# Side-chain replacements in a minibinder against ribosome-binding factor A

The surface covered by the starting binder was mostly one helix of ribosome-binding factor A from Atribacterota, a strip of nonpolar side chains bordered by charged ones. The binder was a helical protein of 88 residues. All structures and outcomes described here came from computation, and none was measured in an experiment.

Target sequence: MKEQRVERVAELIKREVSIILLSRVRDPRLKRFTITRVKVSQDLRQAKVFIYFPEGDKEEKYQALQKATGFIKSELALRLRIKFMPEIVFVIDDTMEKAFQVVELLNQMERKEDGSEKGDN

Starting binder sequence: SIKMARKKLKKKIDKFIKKVGGYLDLLAEPGAEPAHKGFHKKLFKRITKAAKKLVKQAKKLGLDEDVQRLNDLLDRLDEVYKAVLEPQ

From the binder's first helix, Phe16 lay against target Leu105 and Met109, and Tyr23 against target Lys98, Ala99 and Val102. From its second helix, Phe39, Leu43 and Ile47 covered the target's nonpolar face between Met96 and Val103. Each variant was built on the best design up to that point, called the working design, and compared with it.

## Ala5Lys/Pro30Ala

Carrying Ala5Lys/Pro30Ala, the binder was predicted to bind better than the starting design. Position 5, early in the first helix, made no lasting contact in either form. At the far end of that helix, Pro30 had only grazed target Lys39, whereas Ala30 rested on target Phe50 and made a backbone hydrogen bond to target Arg37. Binder Glu29 also gained contacts with target Lys48 and Phe50.

Proline restricts the backbone and lacks an amide hydrogen, so its removal may have helped this segment fit the target's strands, although it was not tested alone. Both replacements were kept.

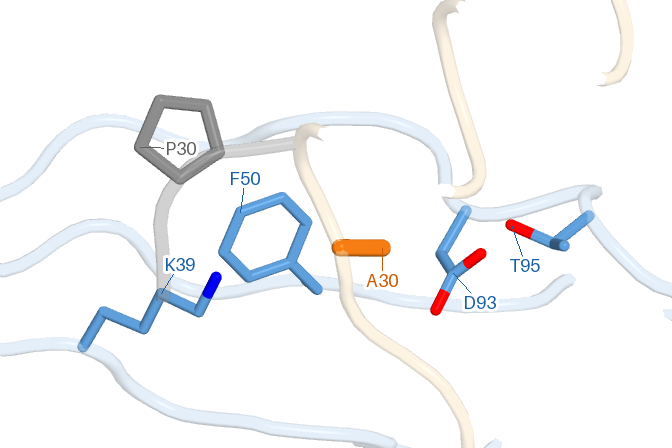
Pro30Ala near target Lys39 and Phe50, with the old binder overlaid on the new pose, the old side chain gray, the new one orange and target residues blue. Dashes in these pictures mark polar contacts in a single prediction; a bond that most other predictions lack is treated as absent in the text.

## Ala30Val/Arg46Glu

In a word, the prediction for Ala30Val/Arg46Glu was neutral. Val30 kept alanine's contacts and added target Asp93. In the second helix, Arg46 had touched target Leu106, hydrogen-bonded to Asn107 and formed a salt bridge with Glu110, while Glu46 merely brushed Leu106. A gain may have offset a loss, or neither mattered much. The working design was unchanged.

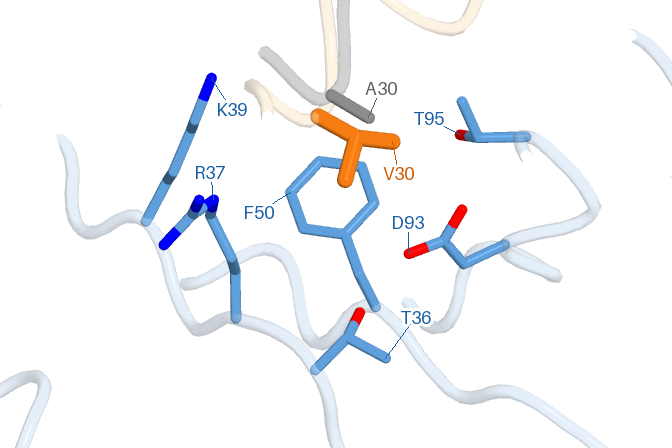
Ala30Val among target Arg37, Phe50 and Asp93.

## Leu26Ala/Glu33Gln

The binding outlook for Leu26Ala/Glu33Gln was computed to be positive. Leu26, in the first helix, had lain across target Asp93, Asp94, Thr95 and Lys98. Ala26 touched only Thr95, but made a backbone hydrogen bond to it. In the binder's loop, Gln33 settled against target Thr36, which glutamate had scarcely reached. Binder Ala28 gained a backbone hydrogen bond to target Arg37, and binder Glu29 moved its salt bridge from target Lys48 to Lys39.

A smaller side chain plausibly let the backbone approach more closely, though removing the loop's charge could also have contributed. Both replacements entered the working design.

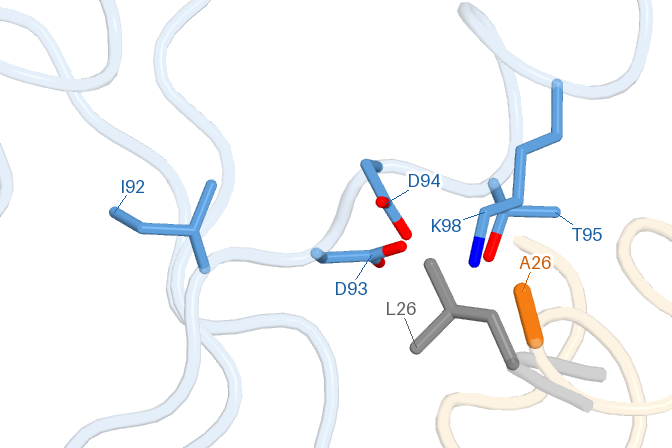
Leu26Ala beside target Asp93, Asp94, Thr95 and Lys98.

## Ala28Val/Gln33Ile

Given Ala28Val/Gln33Ile, the binder was expected to bind much as before. Val28 retained the bond to target Arg37, as a backbone contact can when the side chain changes. Ile33 spread from target Thr36 onto Thr34 and Tyr52, while binder Phe39 lost target Val103. The broader loop contact came with no net gain, and the pair was set aside.

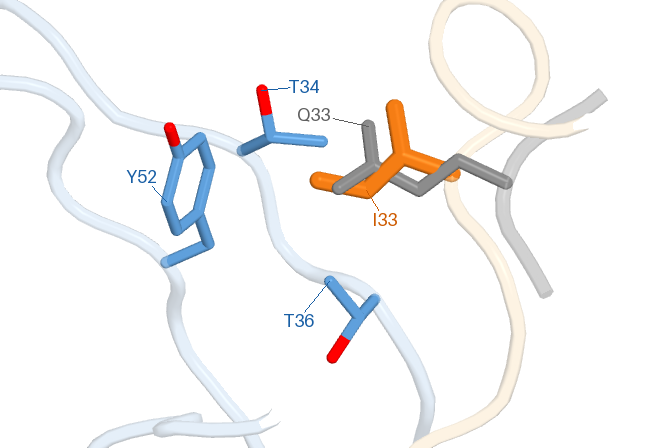
Gln33Ile with target Thr34, Thr36 and Tyr52.

## Leu43Ile

In the Leu43Ile variant, predicted binding was preserved. Leucine in the second helix had touched target Ala99 and Val103. Isoleucine, which branches nearer the backbone, reached only Val103, and binder Phe39 lost its contact with that residue. The site seemed to tolerate a different nonpolar shape, but Leu43 stayed.

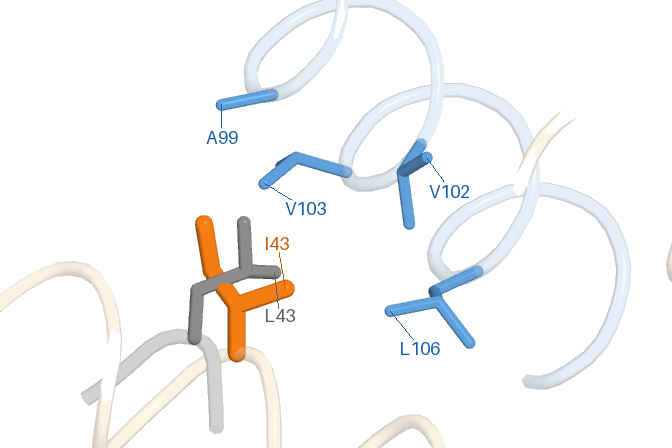
Leu43Ile facing target Ala99, Val102, Val103 and Leu106.

## Ala30Pro/Gln33Lys

With Ala30Pro/Gln33Lys, the binder was predicted to bind worse than the working design. Pro30 exchanged alanine's contacts with target Phe50 and Asp93 for a backbone hydrogen bond to target Lys39. Lys33 left target Thr36 and paired with target Glu7. Binder Ala28 and Glu29 both lost their backbone bonds to target Arg37, although binder Ala26 gained one.

The new bonds apparently did not make up for the disturbed arrangement. Proline again belonged to the poorer design, but again it had not been varied alone. Neither replacement was kept.

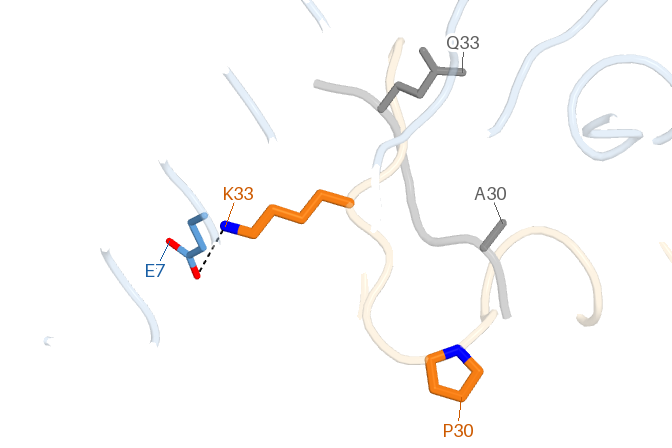
Ala30Pro/Gln33Lys and target Glu7, with the old binder overlaid on the new pose.

## Ala26Arg/Leu27Gln

The one-word forecast for Ala26Arg/Leu27Gln was worse. Arg26 formed a salt bridge with target Asp94 but lacked alanine's backbone bond to target Thr95. Gln27 touched Thr95, as leucine had. Binder Ala30 and Phe39 lost target Asp93 and Val103, respectively. The bulk of arginine may have held the backbone away, at a cost that a surface charge pair could not repay. The pair was discarded.

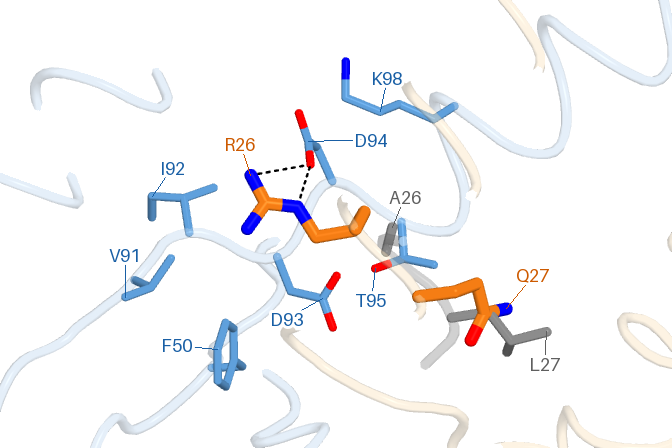
Ala26Arg/Leu27Gln near target Asp94, Thr95 and Lys98.

## Lys53Met

For Lys53Met, the modelled outlook was neutral. Lysine in the second helix had formed a salt bridge with target Glu113, and methionine simply leaned against that residue. Water competes strongly for charges at an interface's edge, which may be why this bridge was dispensable. Lys53 was retained.

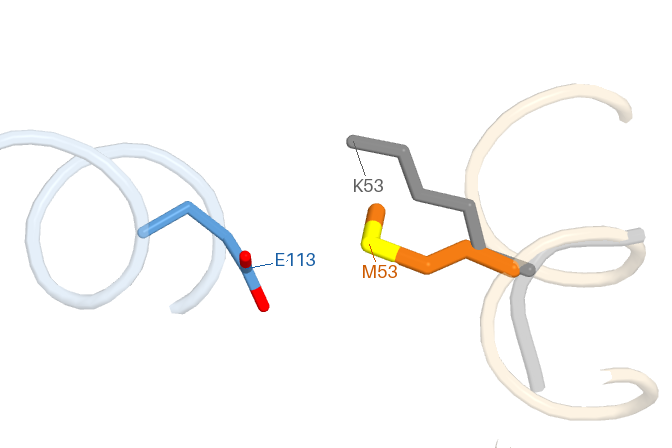
Lys53Met next to target Glu113.

## Leu27Pro

Once given Leu27Pro, the binder was expected to hold the target less well. Leucine had rested on target Thr95, which proline hardly touched. Its binder neighbours suffered too: Ala26 and Ala28 lost their backbone bonds to target Thr95 and Arg37, respectively, and binder Tyr23 lost contact with Thr95. Proline probably distorted this end of the first helix, so that one replacement undid several interactions. It was not adopted.

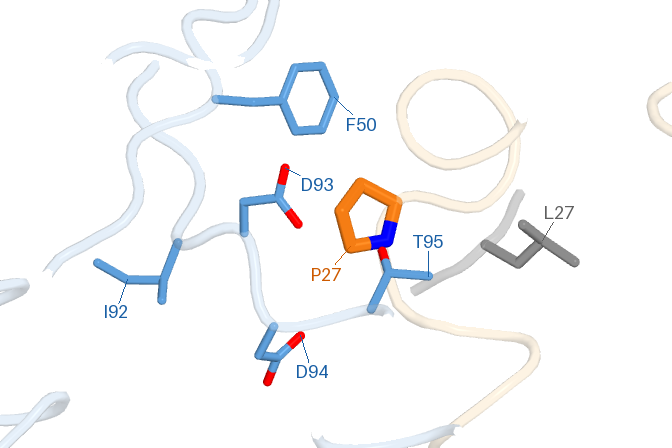
Leu27Pro near target Phe50 and Thr95, with the old binder overlaid on the new pose.

## Tyr23Met/Ala26Leu

In the Tyr23Met/Ala26Leu variant, computed binding was diminished. Met23 kept tyrosine's contacts with target Lys98, Ala99 and Val102 but missed Thr95. Leu26 touched more target residues than alanine had, yet gave up the backbone bond to Thr95, and binder Ala30 lost target Asp93. Both losses had also accompanied Arg26, suggesting a preference for a small residue, though the missing aromatic ring may have mattered too. The working design stood.

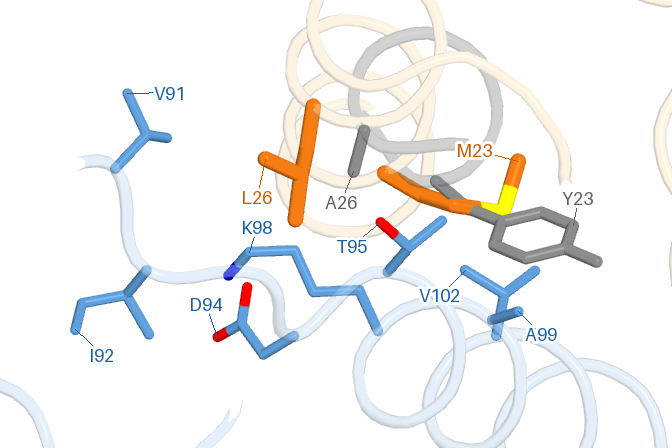
Tyr23Met/Ala26Leu against target Asp94, Thr95, Lys98, Ala99 and Val102.

## Leu27Arg/Glu29Leu

The predicted outlook for Leu27Arg/Glu29Leu was negative. Arg27 still touched target Thr95. Glu29 had supplied a backbone bond to target Arg37, a salt bridge with Lys39 and contact with Phe50, whereas Leu29 met only target Val91. Binder Ala28, Ala30 and Gln33 also lost contacts, although Ala32 gained a backbone bond to target Arg37. Removing an acid and adding a base plausibly suited this positively charged patch poorly. Both replacements were dropped.

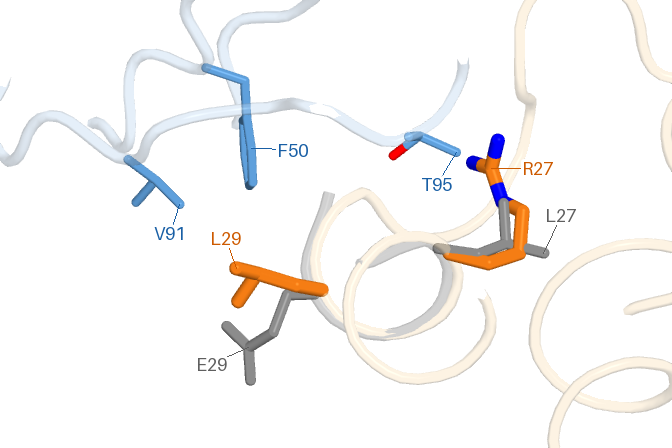
Leu27Arg/Glu29Leu with target Phe50, Val91 and Thr95, the old binder overlaid on the new pose.

## Lys5Ala/Leu27Val

Neutral best summed up the prediction for Lys5Ala/Leu27Val. Position 5 still had no stable partner, and Val27 kept leucine's contact with target Thr95. Restoring Ala5 without evident cost hinted that the earlier gain from Ala5Lys/Pro30Ala had owed more to position 30. The working design kept Lys5 and Leu27.

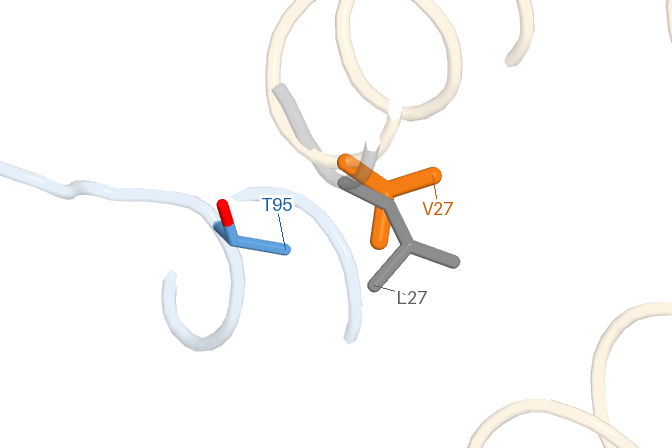
Leu27Val beside target Thr95.

## Lys5Ile/Ala30Glu

For Lys5Ile/Ala30Glu, the computed outlook was unfavorable. Ile5, like lysine, made no lasting contact. Ala30 had fitted against target Phe50 and Asp93, whereas Glu30 brought a negative charge close to that aspartate. It made a backbone bond to target Arg37, but binder Ala28 and Glu29 lost theirs. Since valine had been tolerated here, charge repulsion was a reasonable explanation, perhaps aggravated by glutamate's length. Neither replacement was carried forward.

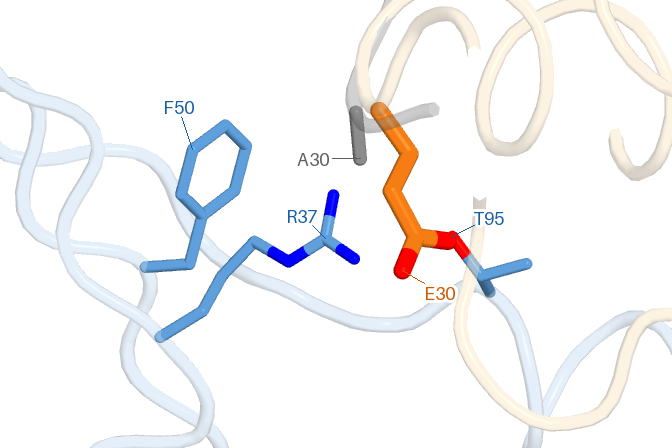
Ala30Glu near target Arg37, Phe50 and Thr95, with the old binder overlaid on the new pose.

## His36Phe/Ile47Leu

Given His36Phe/Ile47Leu, the binder was expected to bind the target better. Both positions lay in the second helix. Phe36 kept histidine's contact with target Met96, offering it a less polar ring. Leu47 kept isoleucine's contact with target Val102 and also reached Leu106, while binder Leu43 gained target Val102. A closer nonpolar fit was the likely reason, though the two contributions could not be separated. Both joined the working design.

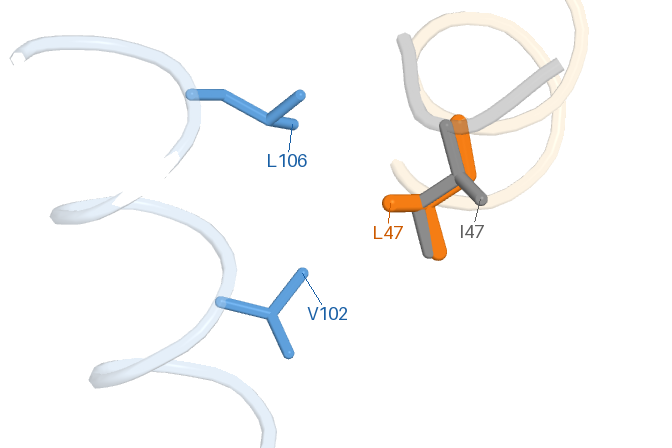
Ile47Leu against target Val102 and Leu106.

## Arg46Trp

The Arg46Trp variant left predicted binding about level. Tryptophan kept arginine's contact with target Leu106 and lost the hydrogen bond to Asn107. At target Glu110, packing and a hydrogen bond took the place of the salt bridge. Together with the neutral variant containing Glu46, this suggested a permissive position. Arg46 remained.

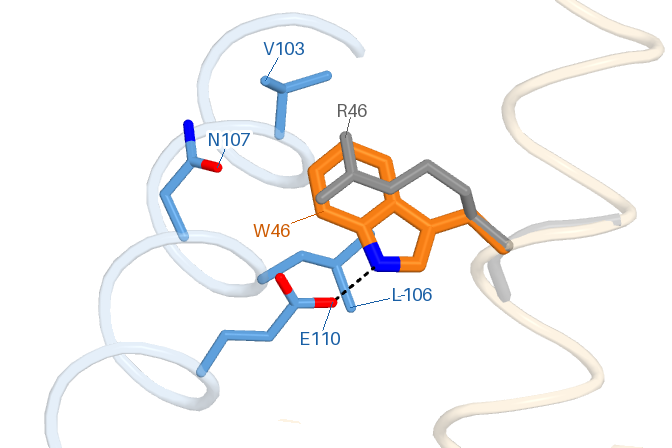
Arg46Trp alongside target Leu106, Asn107 and Glu110.

## Val84Glu

Carrying Val84Glu, the binder was predicted to bind better than the working design. Valine in the third helix had made no persistent contact, but glutamate formed a salt bridge with target Arg37. Binder Ala30 also gained a backbone bond to target Thr36, and binder Phe36 reached target Tyr52. This gain belonged to a single replacement, which may have steadied an arginine already engaged by the binder's backbone. Glu84 was kept.

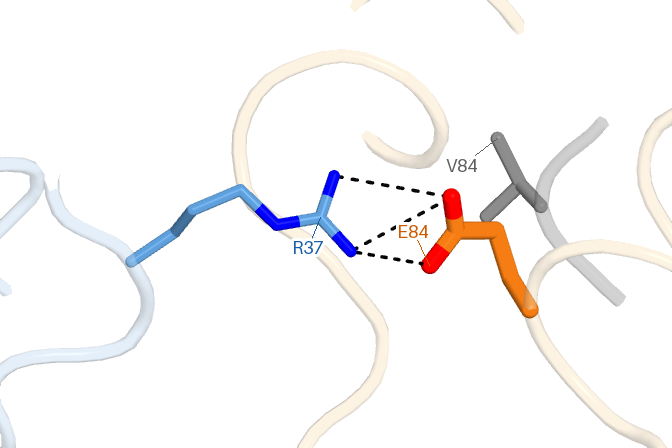
Val84Glu with target Arg37.

## Lys8Met

Put in one word, the forecast for Lys8Met was neutral. Neither side chain at this early position in the first helix held a contact with the target, so there was little at the interface to change. Lys8 stayed.

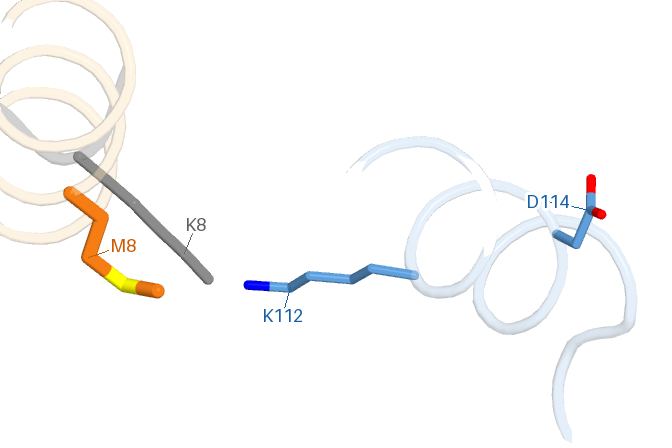
Lys8Met with target Lys112 and Asp114.

## The resulting design

The best design overall carried Ala5Lys/Leu26Ala/Pro30Ala/Glu33Gln/His36Phe/Ile47Leu/Val84Glu, and its predicted binding was far better than that of the starting design. Its interface was modelled with confidence.

Final binder sequence: SIKMKRKKLKKKIDKFIKKVGGYLDALAEAGAQPAFKGFHKKLFKRLTKAAKKLVKQAKKLGLDEDVQRLNDLLDRLDEVYKAELEPQ

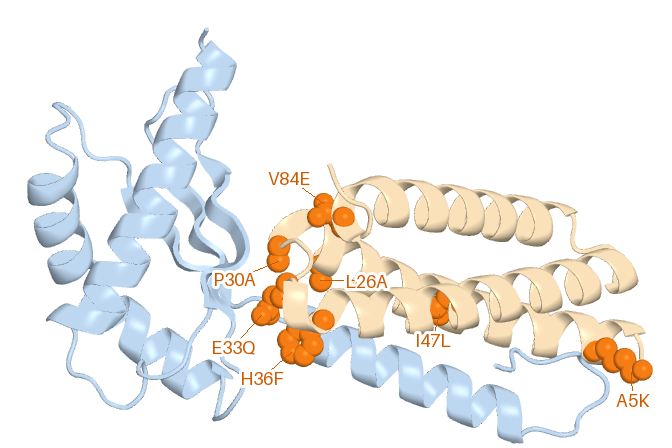
The whole final complex, with the target pale blue, the binder pale orange and side chains that differ from the start as orange spheres.

## What this target wanted from a binder

Along the target helix, the predictions favored nonpolar and aromatic cover from binder Phe16, Tyr23, Phe36, Phe39, Leu43 and Leu47, although Phe16 and Phe39 were never varied. Salt bridges from binder positions 46 and 53 appeared optional, and positions 5 and 8 made no lasting contact.

At the target's strands and around its Thr95, the predictions favored a closely approaching binder backbone able to make hydrogen bonds. This went with alanine at binder position 26, leucine or valine at 27, a small nonpolar residue at 30 and an uncharged one at 33. Glutamates at binder positions 29 and 84 complemented target Lys39 and Arg37, respectively.

The clearest thing to avoid was proline at binder position 27. Paired replacements also argued against bulk at 26, proline or negative charge at 30, and loss of the acid at 29. Every variant predicted to bind worse had lost at least one existing backbone hydrogen bond from binder residues 26 to 29, so the predictions favored new side-chain contacts that left those bonds in place.